The target is the osmotically inducible protein OsmC, from Gammaproteobacteria.

Target sequence: MANKEFNLKLNASYKDDKNTIDALSILVKTDNGWEDLNLDIRSPGFLLFINGLFSCQHLYMRINSAECGVILESSEGELNITTNDNWEIQSAKINFTAKIKSGTLSESNLTYIIERMKHCPVSSNLPKHINLQNRVSFI

Starting nanobody, numbered sequentially along the chain: EVQLVESGGGLVQAGGSLRLFCAASGFTFDDYLYAWLRQAPGKRREWVALIRDDGKTYYADSVKDRFTISRDNAKNTVSLQMNSLKPEDTAIYFCARDDGDGGRLWGQGTQVTVSS

Computed backbone of the complex, before any changes:
């Protein structure tokens, strides 16, 4: 197998005008389908790493939306990462679909949110050759 | 020790100009993104302008073409030039740096009041 695939899903609901998480579910793709993500120090380090990236992106998505007055009801997220046989990341994609509870999304607000997400601490410390592709769709 | 201090606020007539300054100390200035945000009475704090470490700038719709954010890495300062001021620009203006993990380092804010 030349490429390895890693897939996470997130579902979140929010409870206030700061987009504080109310409920959260994170799933990981395994040979048995989608299973609850349960992490501790015994977990594979790469899985901990990619969940850290996913978490940082979700955090910046929800808090910077609130800074634009875009208050969320819920969101769905997907992380898709591939590596070669040497565990070198070849593709890194994170997509969120966020359901707006209130507020108005403008082009400048969307640009602000995306730029802030690109500068989250985890993504900012990625090796420079890794191009994280992040996307947020608001509904 | 690690701090941001805003200055330059005041009272100005509509159509006038004002320049805000943000002095940074206690950390390596050059490595960070800086933003100006503002909060009017009874309203949410909202972003105004963002400047990246490479100097690229972004503006909220409400201030685009009227406000200019800039940075001076030699003086460890961020500035906001505000032209064509309107009464709706009245707010406390905050300088902010990313502090990681979703937090921000904030200044105390400086009041800008625009009279009609």
């Amino acid at each position: 197998m030349a490429n390895k695939e890693f897939n996470l899903k997130l579902n979140a609901s929010y409870k206030d005008d700061k987009n504080t998480i109310d409920a959260l579910s994170i799933l990981v793709k395994t040979d048995n389908g989608w299973e609850d993500l349960n992490l501790d120090i015994r977990s594979p380090g790469f899985l901990l790493f990619i969940n850290g990236l996913f978490s940082c992106q979700h955090l910046y998505m929800r808090i910077n939306s609130a800074e634009c007055g875009v208050i969320l009801e819920s969101s769905e997220g997907e992380l898709n990462i591939t590596t070669n046989d040497n565990w070198e990341i070849q593709s890194a994609k994170i997509n969120f679909t966020a359901k707006i509870k209130s507020g108005t999304l403008s082009e400048s607000n969307l640009t602000y949110i995306i730029e802030r997400m690109k500068h989250c601490p985890v993504s900012s410390n990625l090796p420079k050759h890794i191009n994280l592709q992040n996307r947020v769709s608001f509904i | 020790e690690v701090q941001l201090v805003e200055s330059g606020g005041g009272l100005v007539q509509a159509g006038g100009s004002l320049r805000l300054f943000c002095a940074a100390s206690g950390f390596t200035f050059d490595d960070y993104l800086y933003a100006w945000l503002r909060q009017a009475p009874g309203k949410r704090r909202e972003w105004v302008a963002l400047i990246r470490d490479d100097g690229k700038t972004y503006y909220a719709d409400s201030v685009k073409d009227r406000f200019t954010i800039s940075r001076d890495n030699a003086k460890n300062t961020v500035s906001l030039q505000m032209n064509s001021l309107k009464p709706e620009d009245t707010a406390i203006y905050f300088c902010a740096r990313d502090d990681g993990d979703g937090g921000r380092l904030w200044g105390q804010g400086t009041q800008v009041t625009v009279s009609s």

Every structure and effect reported here was computed from a model of the interface, and none was measured.

Following Asp98Pro and Gly103Ile in trial 1, the nanobody was predicted to bind less tightly than the starting design, which stayed the template. In its CDR3, Asp98 had formed a salt bridge with the target's Arg116, while Gly103 had made no steady contact. Proline cannot supply that charge, but the variant could not be placed confidently on the target, so the cause remained uncertain.

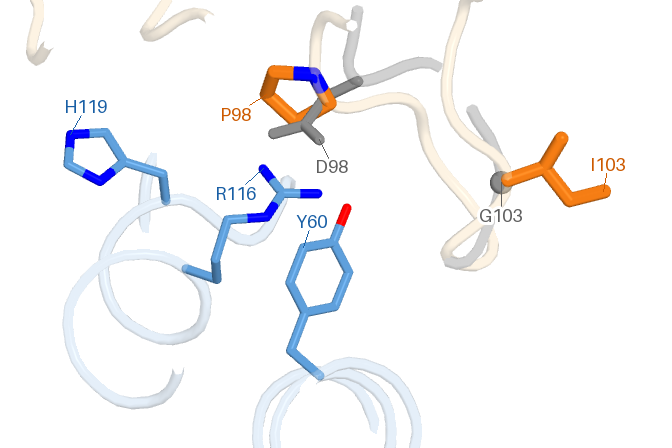
Asp98Pro and Gly103Ile near the target's Tyr60, Arg116 and His119, with old side chains gray, new ones orange and target residues blue. The close-ups each come from a single predicted structure, whose polar contacts are dashed; a bond that most other predictions lack is treated as absent in the text.

Swapping in Leu33Val, Asp99Glu and Gly103Phe in trial 2 gave a much weaker predicted binder, with no reliable pose. Of the three original residues, only Leu33 in CDR1 had a steady contact, against the target's His119. Valine might have been too short to reach it, or phenylalanine too bulky for CDR3.

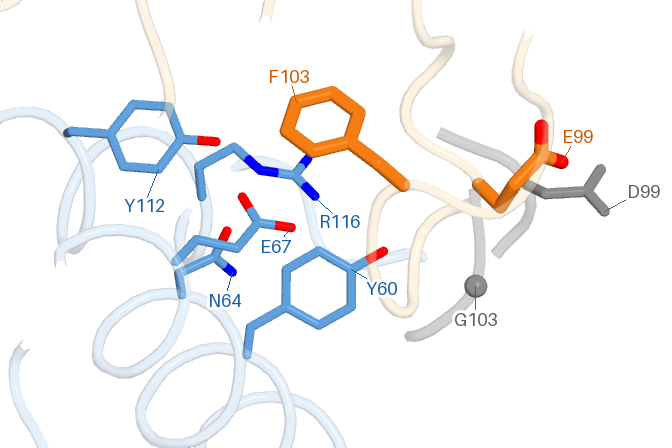
Gly103Phe and Asp99Glu laid onto the earlier pose, near the target's Tyr60, Glu67 and Arg116.

In trial 3, the model suggested that Tyr32Thr and Asp99Ala raised affinity, and this variant became the template. Neither position touched the target steadily before or after, so the effect was probably indirect, perhaps through loop shape. The binder's Asp98 gained packing and a hydrogen bond with the target's Tyr60, and its Leu50 reached the target's Glu115. Hydrogen bonds from framework residues Arg44 and Asp61 to the target's Asp17 and Ser106, respectively, were lost.

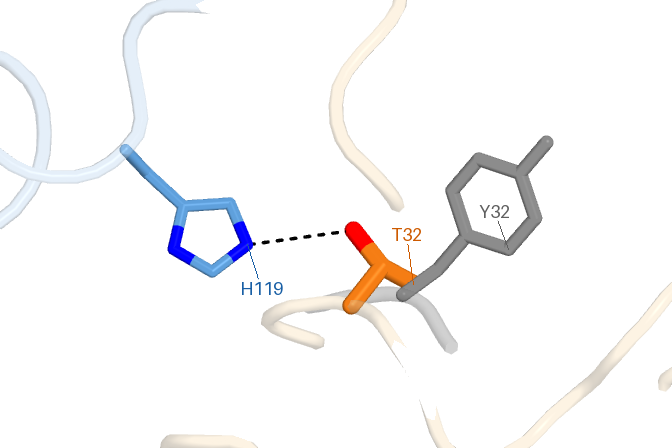
Tyr32Thr, shown with the target's His119.

The CDR2 mutations of trial 4, Arg52Ser, Tyr58Glu and Tyr59Ile, made for a worse predicted binder. Ser52 lost the salt bridge that arginine had formed with the target's Glu115. Glu58 still lay against the target's Thr111 and Glu115, but replaced a hydrogen bond with a close pairing of negative charges. Ile59 gave up only a faint contact, so poorer charge matching around Glu115 seemed the likeliest cause.

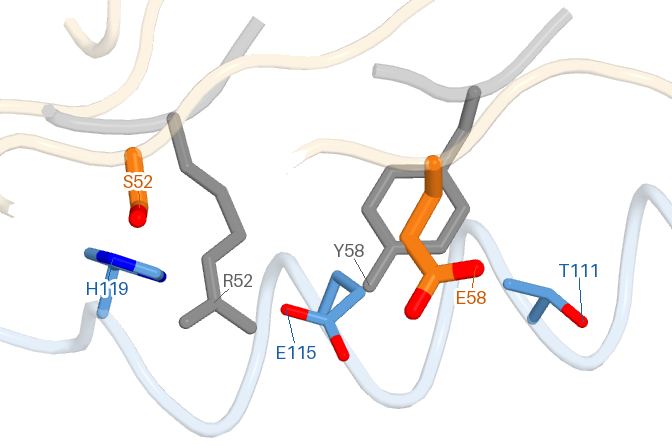
Tyr58Glu and Arg52Ser beside the target's Thr111, Glu115 and His119.

With Leu33Tyr, Tyr58His and Gly102Arg in trial 5, binding was expected to weaken. Tyr33 still rested on the target's His119, and His58 kept tyrosine's packing but not its hydrogen bond to Glu115. Arg102 found no steady partner where the glycine backbone had bonded to the target's Tyr60. The binder's Asp98 and Gly103 also lost their hydrogen bonds to Tyr60 and Arg116, respectively, which new contacts elsewhere apparently did not offset.

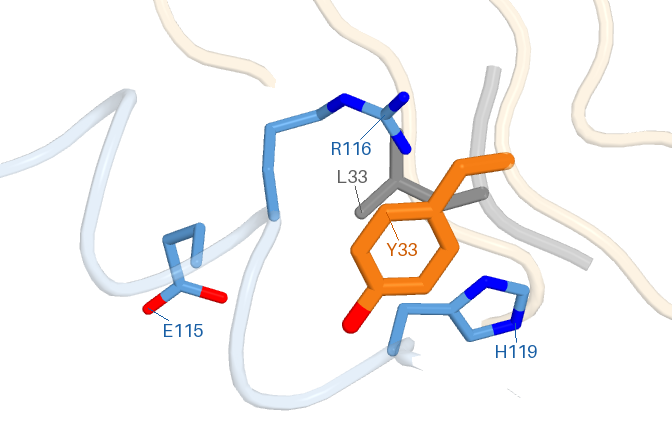
Leu33Tyr beside the target's Glu115, Arg116 and His119.

Introducing Leu50Thr, Tyr58His and Gly103Trp in trial 6 left a far weaker predicted binder that the model could not dock with confidence. Leu50 had covered the target's Tyr112 and Glu115, and threonine offered less nonpolar surface for that job. Tryptophan may also have crowded the place where the Gly103 backbone had bonded to the target's Arg116.

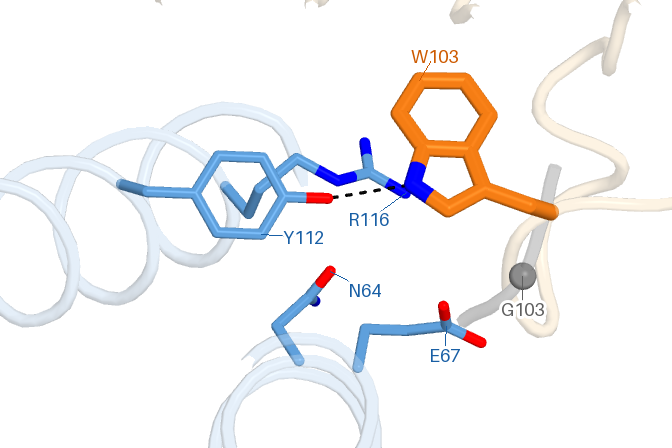
Gly103Trp near the target's Asn64, Glu67, Tyr112 and Arg116.

For Leu33Asn, Gly100Ile and Gly102Val in trial 7, modelled affinity fell sharply, and no dependable pose emerged. Asparagine put a polar group where leucine had packed against the target's His119. The two glycines had been close to the target's Tyr60, and their beta-branched replacements may have restricted the backbone angles CDR3 needed.

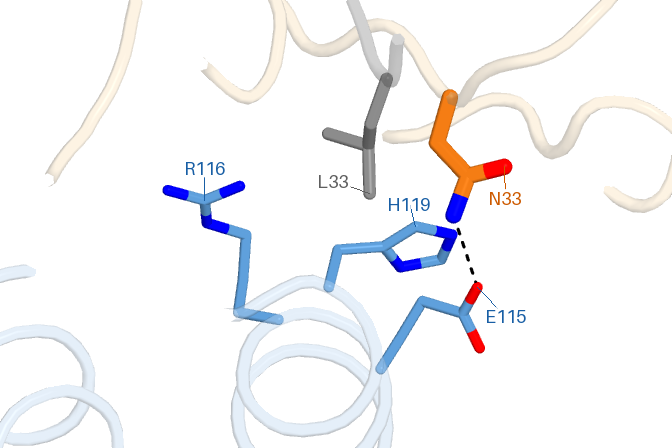
Leu33Asn near the target's Glu115, Arg116 and His119.

Against the target, Gly103Ile and Arg104His in trial 8 made for a poorer predicted binder. Arg104 had formed a salt bridge with the target's Glu67 and a hydrogen bond with Tyr112, though it sat near the like-charged Arg116. His104 avoided that repulsion and hydrogen-bonded to Asn64, Glu67 and Arg116, but gave up the salt bridge and the Tyr112 contact. Ile103 lost glycine's backbone bond to Arg116 and found nothing steady to pack against.

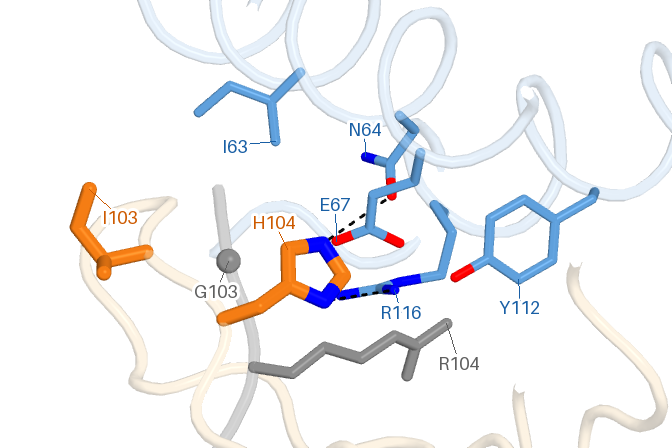
Arg104His and Gly103Ile with the target's Ile63, Asn64, Glu67, Tyr112 and Arg116.

After Asp31Gly, Leu50Ile and Gly100Lys in trial 9, the nanobody was predicted to bind less tightly. Ile50 covered the target's Tyr112 and Glu115 as leucine had, and positions 31 and 100 made at most glancing contacts either way. The cost may have arisen elsewhere, since the binder's Tyr58 lost its hydrogen bond to Glu115 and its Asp98 left the target's Tyr60, packing on His119 instead.

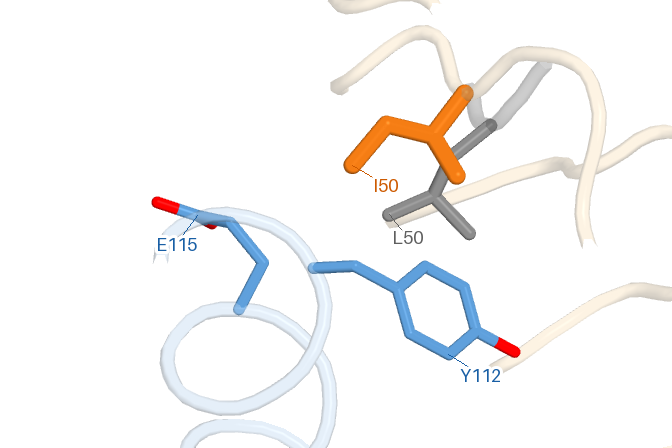
Leu50Ile beside the target's Tyr112 and Glu115.

Swapping in Leu50Met and Gly100Phe in trial 10 produced a weaker binder in the model. The longer methionine kept leucine's contacts and also reached the target's Arg116, but Phe100 found no steady partner. The binder's Gly102 and Gly103 lost their backbone bonds to the target's Tyr60 and Arg116, suggesting that a disturbed CDR3 outweighed the extra packing.

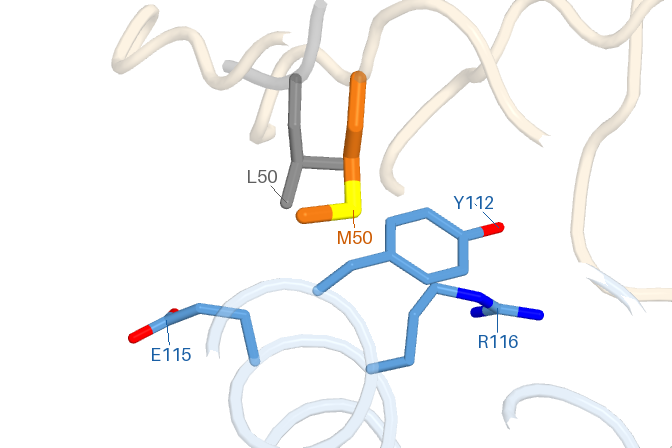
Leu50Met with the target's Tyr112, Glu115 and Arg116.

The model suggested that Leu33Arg and Gly100Lys, in trial 11, lowered affinity. Arg33 packed against the target's His119 and added a hydrogen bond to it, while Lys100 only brushed Pro121. The nanobody shifted, gaining framework contacts with the target's Glu67 and Cys68 but losing those of Asp98 with Tyr60 and Gly103 with Arg116. Again, the decline came with a looser hold by CDR3.

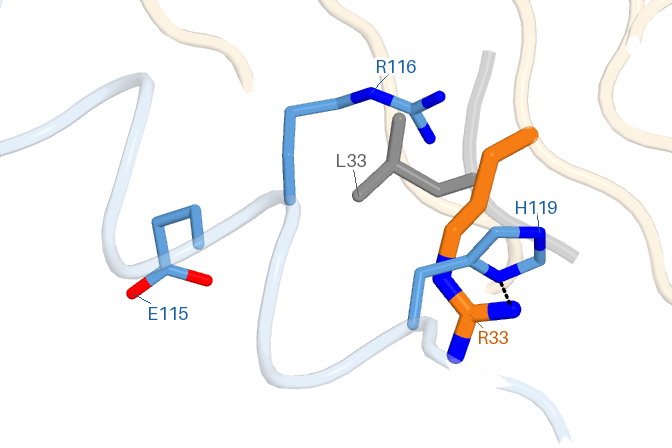
Leu33Arg beside the target's Glu115, Arg116 and His119.

In trial 12, Arg52Tyr, Asp98Ser and Gly100Trp made for a much worse predicted binder, with no trustworthy pose. The first two mutations removed the charges that had paired with the target's Glu115 and Arg116, and the third added a large ring to CDR3. Any of these could have contributed.

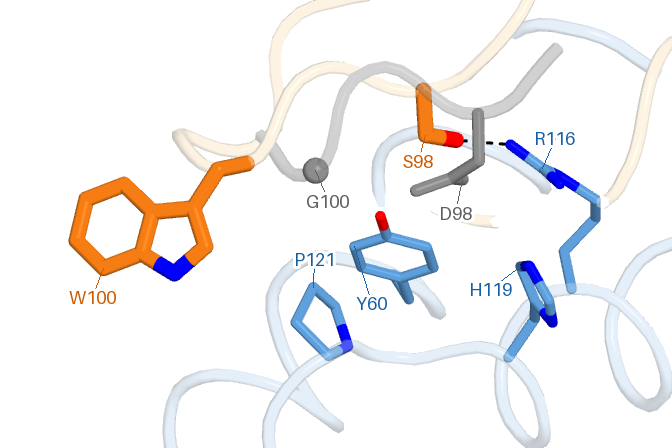
Asp98Ser and Gly100Trp near the target's Tyr60, Arg116, His119 and Pro121.

Following Asp98Pro, Gly103Ile and Arg104His in trial 13, the nanobody was predicted to bind more tightly, and it became the template. Pro98 gave up the salt bridge to the target's Arg116 but still packed on Tyr60. Ile103 now lay against the target's Tyr60 and Ile63, with backbone hydrogen bonds to Tyr60 and Arg116, while His104 bonded to Glu67 and Arg116. Framework residues Leu37, Arg45 and Trp47 engaged Glu67 through packing, a salt bridge and a backbone bond, respectively. The binder's Tyr58 and Gly102 each lost a hydrogen bond.

Only Pro98 separated this variant from trial 8, so proline made the difference in this background, perhaps by shaping the loop so that Ile103 could reach a hydrophobic patch. Pro98 and Ile103 had not been enough in trial 1, which lacked His104, Thr32 and Ala99.

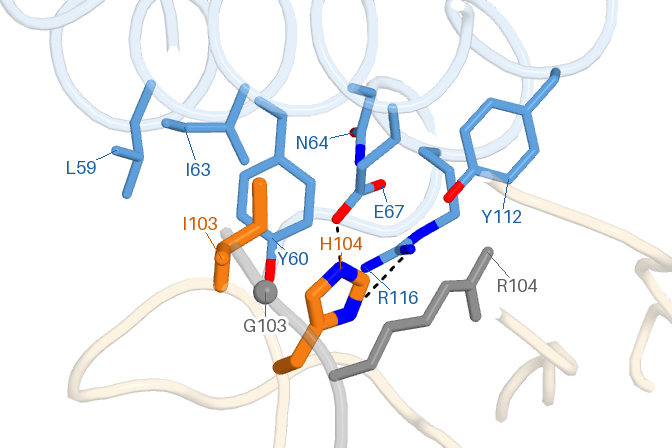
Arg104His and Gly103Ile among the target's Tyr60, Ile63, Glu67 and Arg116.

Putting in Leu33Asn, Pro98Gln and His104Arg in trial 14 gave a far weaker predicted binder whose pose was uncertain. The variant gave up the leucine that had packed on the target's Arg116 and His119, along with proline's constraint on the loop. It also returned a positive charge to a position where histidine had hydrogen-bonded to Arg116.

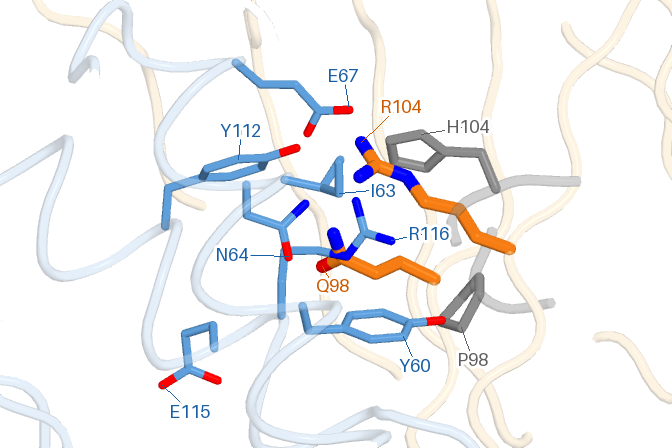
His104Arg and Pro98Gln laid onto the earlier pose, near the target's Tyr60, Glu67 and Arg116.

In trial 15, the model put affinity far lower with Ala99Glu, Ile103Leu and His104Arg, and could not settle on a pose. The backbones of Ala99 and Ile103 had both bonded to the target's Tyr60, so added charge or different branching could have upset a close fit. Arginine at 104 had worked in the earlier templates, but may have suited this remodelled loop less well.

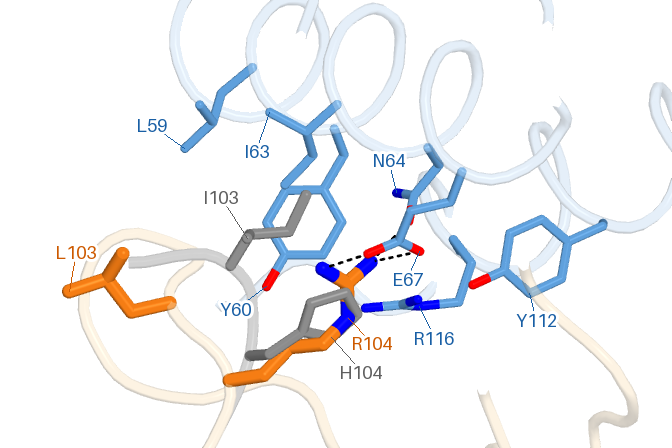
His104Arg and Ile103Leu near the target's Tyr60, Ile63, Glu67 and Arg116.

Gly55Glu, Tyr59Arg and Gly102Pro in trial 16 made for a better predicted binder, and all three were carried into the template. Glu55 and Pro102 had no steady target contact, and Arg59 only grazed the target's Ser108, as tyrosine had. The binder's Ile103 extended its packing to the target's Leu59, while Pro98 left Tyr60 and rested on His119. A second proline may have steadied CDR3, but the contacts did not single out any one mutation.

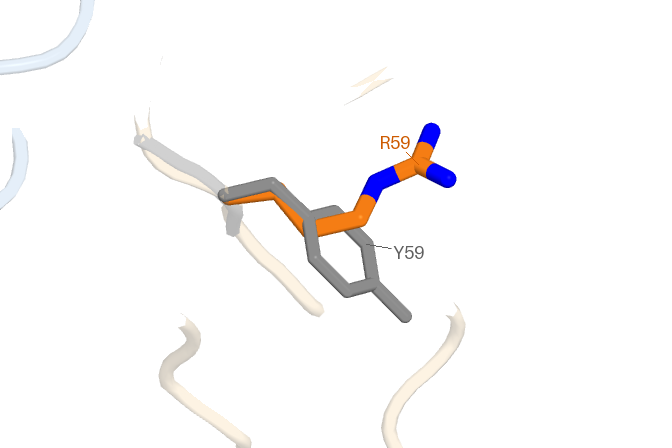
Tyr59Arg, with no target residue close enough to be drawn.

With Arg52Tyr, Pro98Trp and Ile103Thr in trial 17, binding was expected to be much weaker, and no convincing pose was found. Tyrosine could not replace the salt bridge to the target's Glu115, and tryptophan was far larger than proline. Threonine kept isoleucine's branching but offered less nonpolar surface to the target's Leu59, Tyr60 and Ile63.

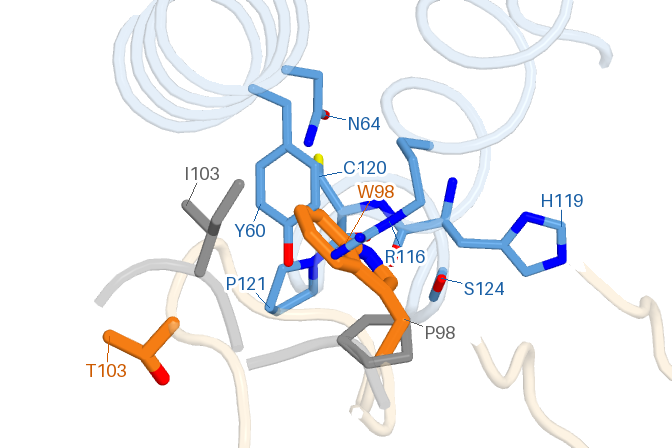
Ile103Thr and Pro98Trp laid onto the earlier pose, near the target's Tyr60, Arg116 and His119.

Swapping in Tyr58Asp, Arg59Tyr and Pro98Phe in trial 18 left a much weaker predicted binder, again without a reliable pose. Aspartate replaced a ring that had packed on the target's Thr111 and Glu115, probably bringing like charges together as in trial 4. Phenylalanine removed the proline that had rested on His119, while position 59 had hardly touched the target.

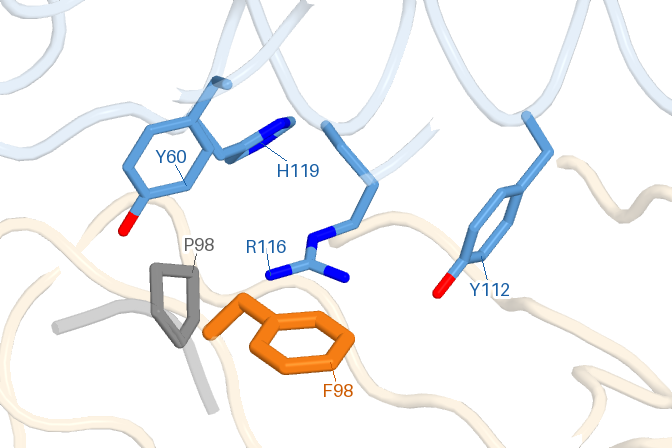
Pro98Phe near the target's Tyr60, Tyr112, Arg116 and His119.

The best design overall came from trial 16, with a confidently modelled interface and far stronger predicted binding than the start. It carried Tyr32Thr, Gly55Glu, Tyr59Arg, Asp98Pro, Asp99Ala, Gly102Pro, Gly103Ile and Arg104His.

Final sequence: EVQLVESGGGLVQAGGSLRLFCAASGFTFDDTLYAWLRQAPGKRREWVALIRDDEKTYRADSVKDRFTISRDNAKNTVSLQMNSLKPEDTAIYFCARPAGDPIHLWGQGTQVTVSS

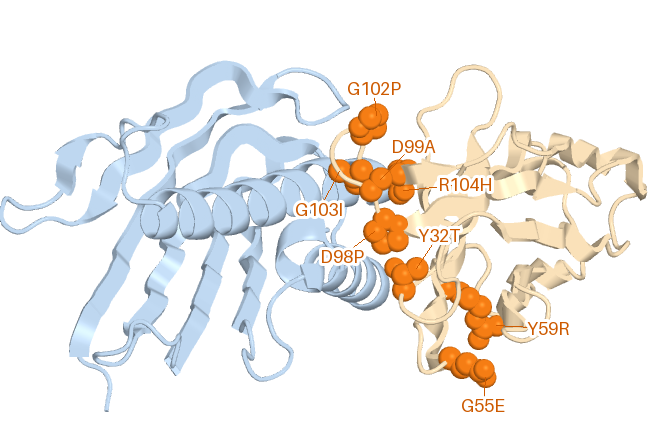
The final complex, with the target pale blue, the binder pale orange and side chains that differ from the start as orange spheres.

Overall, the predictions favored a binder that covered two helical stretches of OsmC. Along the target's Leu59 to Cys68, they favored hydrophobic Ile103 against Leu59, Tyr60 and Ile63, with CDR3 backbone bonds to Tyr60. This worked in combination with Pro98 and with His104, which bridged the target's Glu67 and Arg116. The framework's Leu37, Arg45 and Trp47 also held Glu67.

Along the target's Ser108 to His119, the favored binder had positive Arg52 paired with Glu115, aromatic Tyr58 over Thr111 and Glu115, and leucines at 33 and 50 for packing. Its Trp47 lay against Tyr112, and its Asp61 hydrogen-bonded to Ser106 and Ser108.

The predictions went against variants that lost Arg52, put an acid at 58, added bulk at 100, placed an aromatic ring at 98 or 103, or restored Arg104 in the remodelled loop. Since mutations always came in groups, these were patterns rather than separate verdicts. An extra contact at one position generally did not pay when CDR3 lost its hold on the target's Tyr60 or Arg116.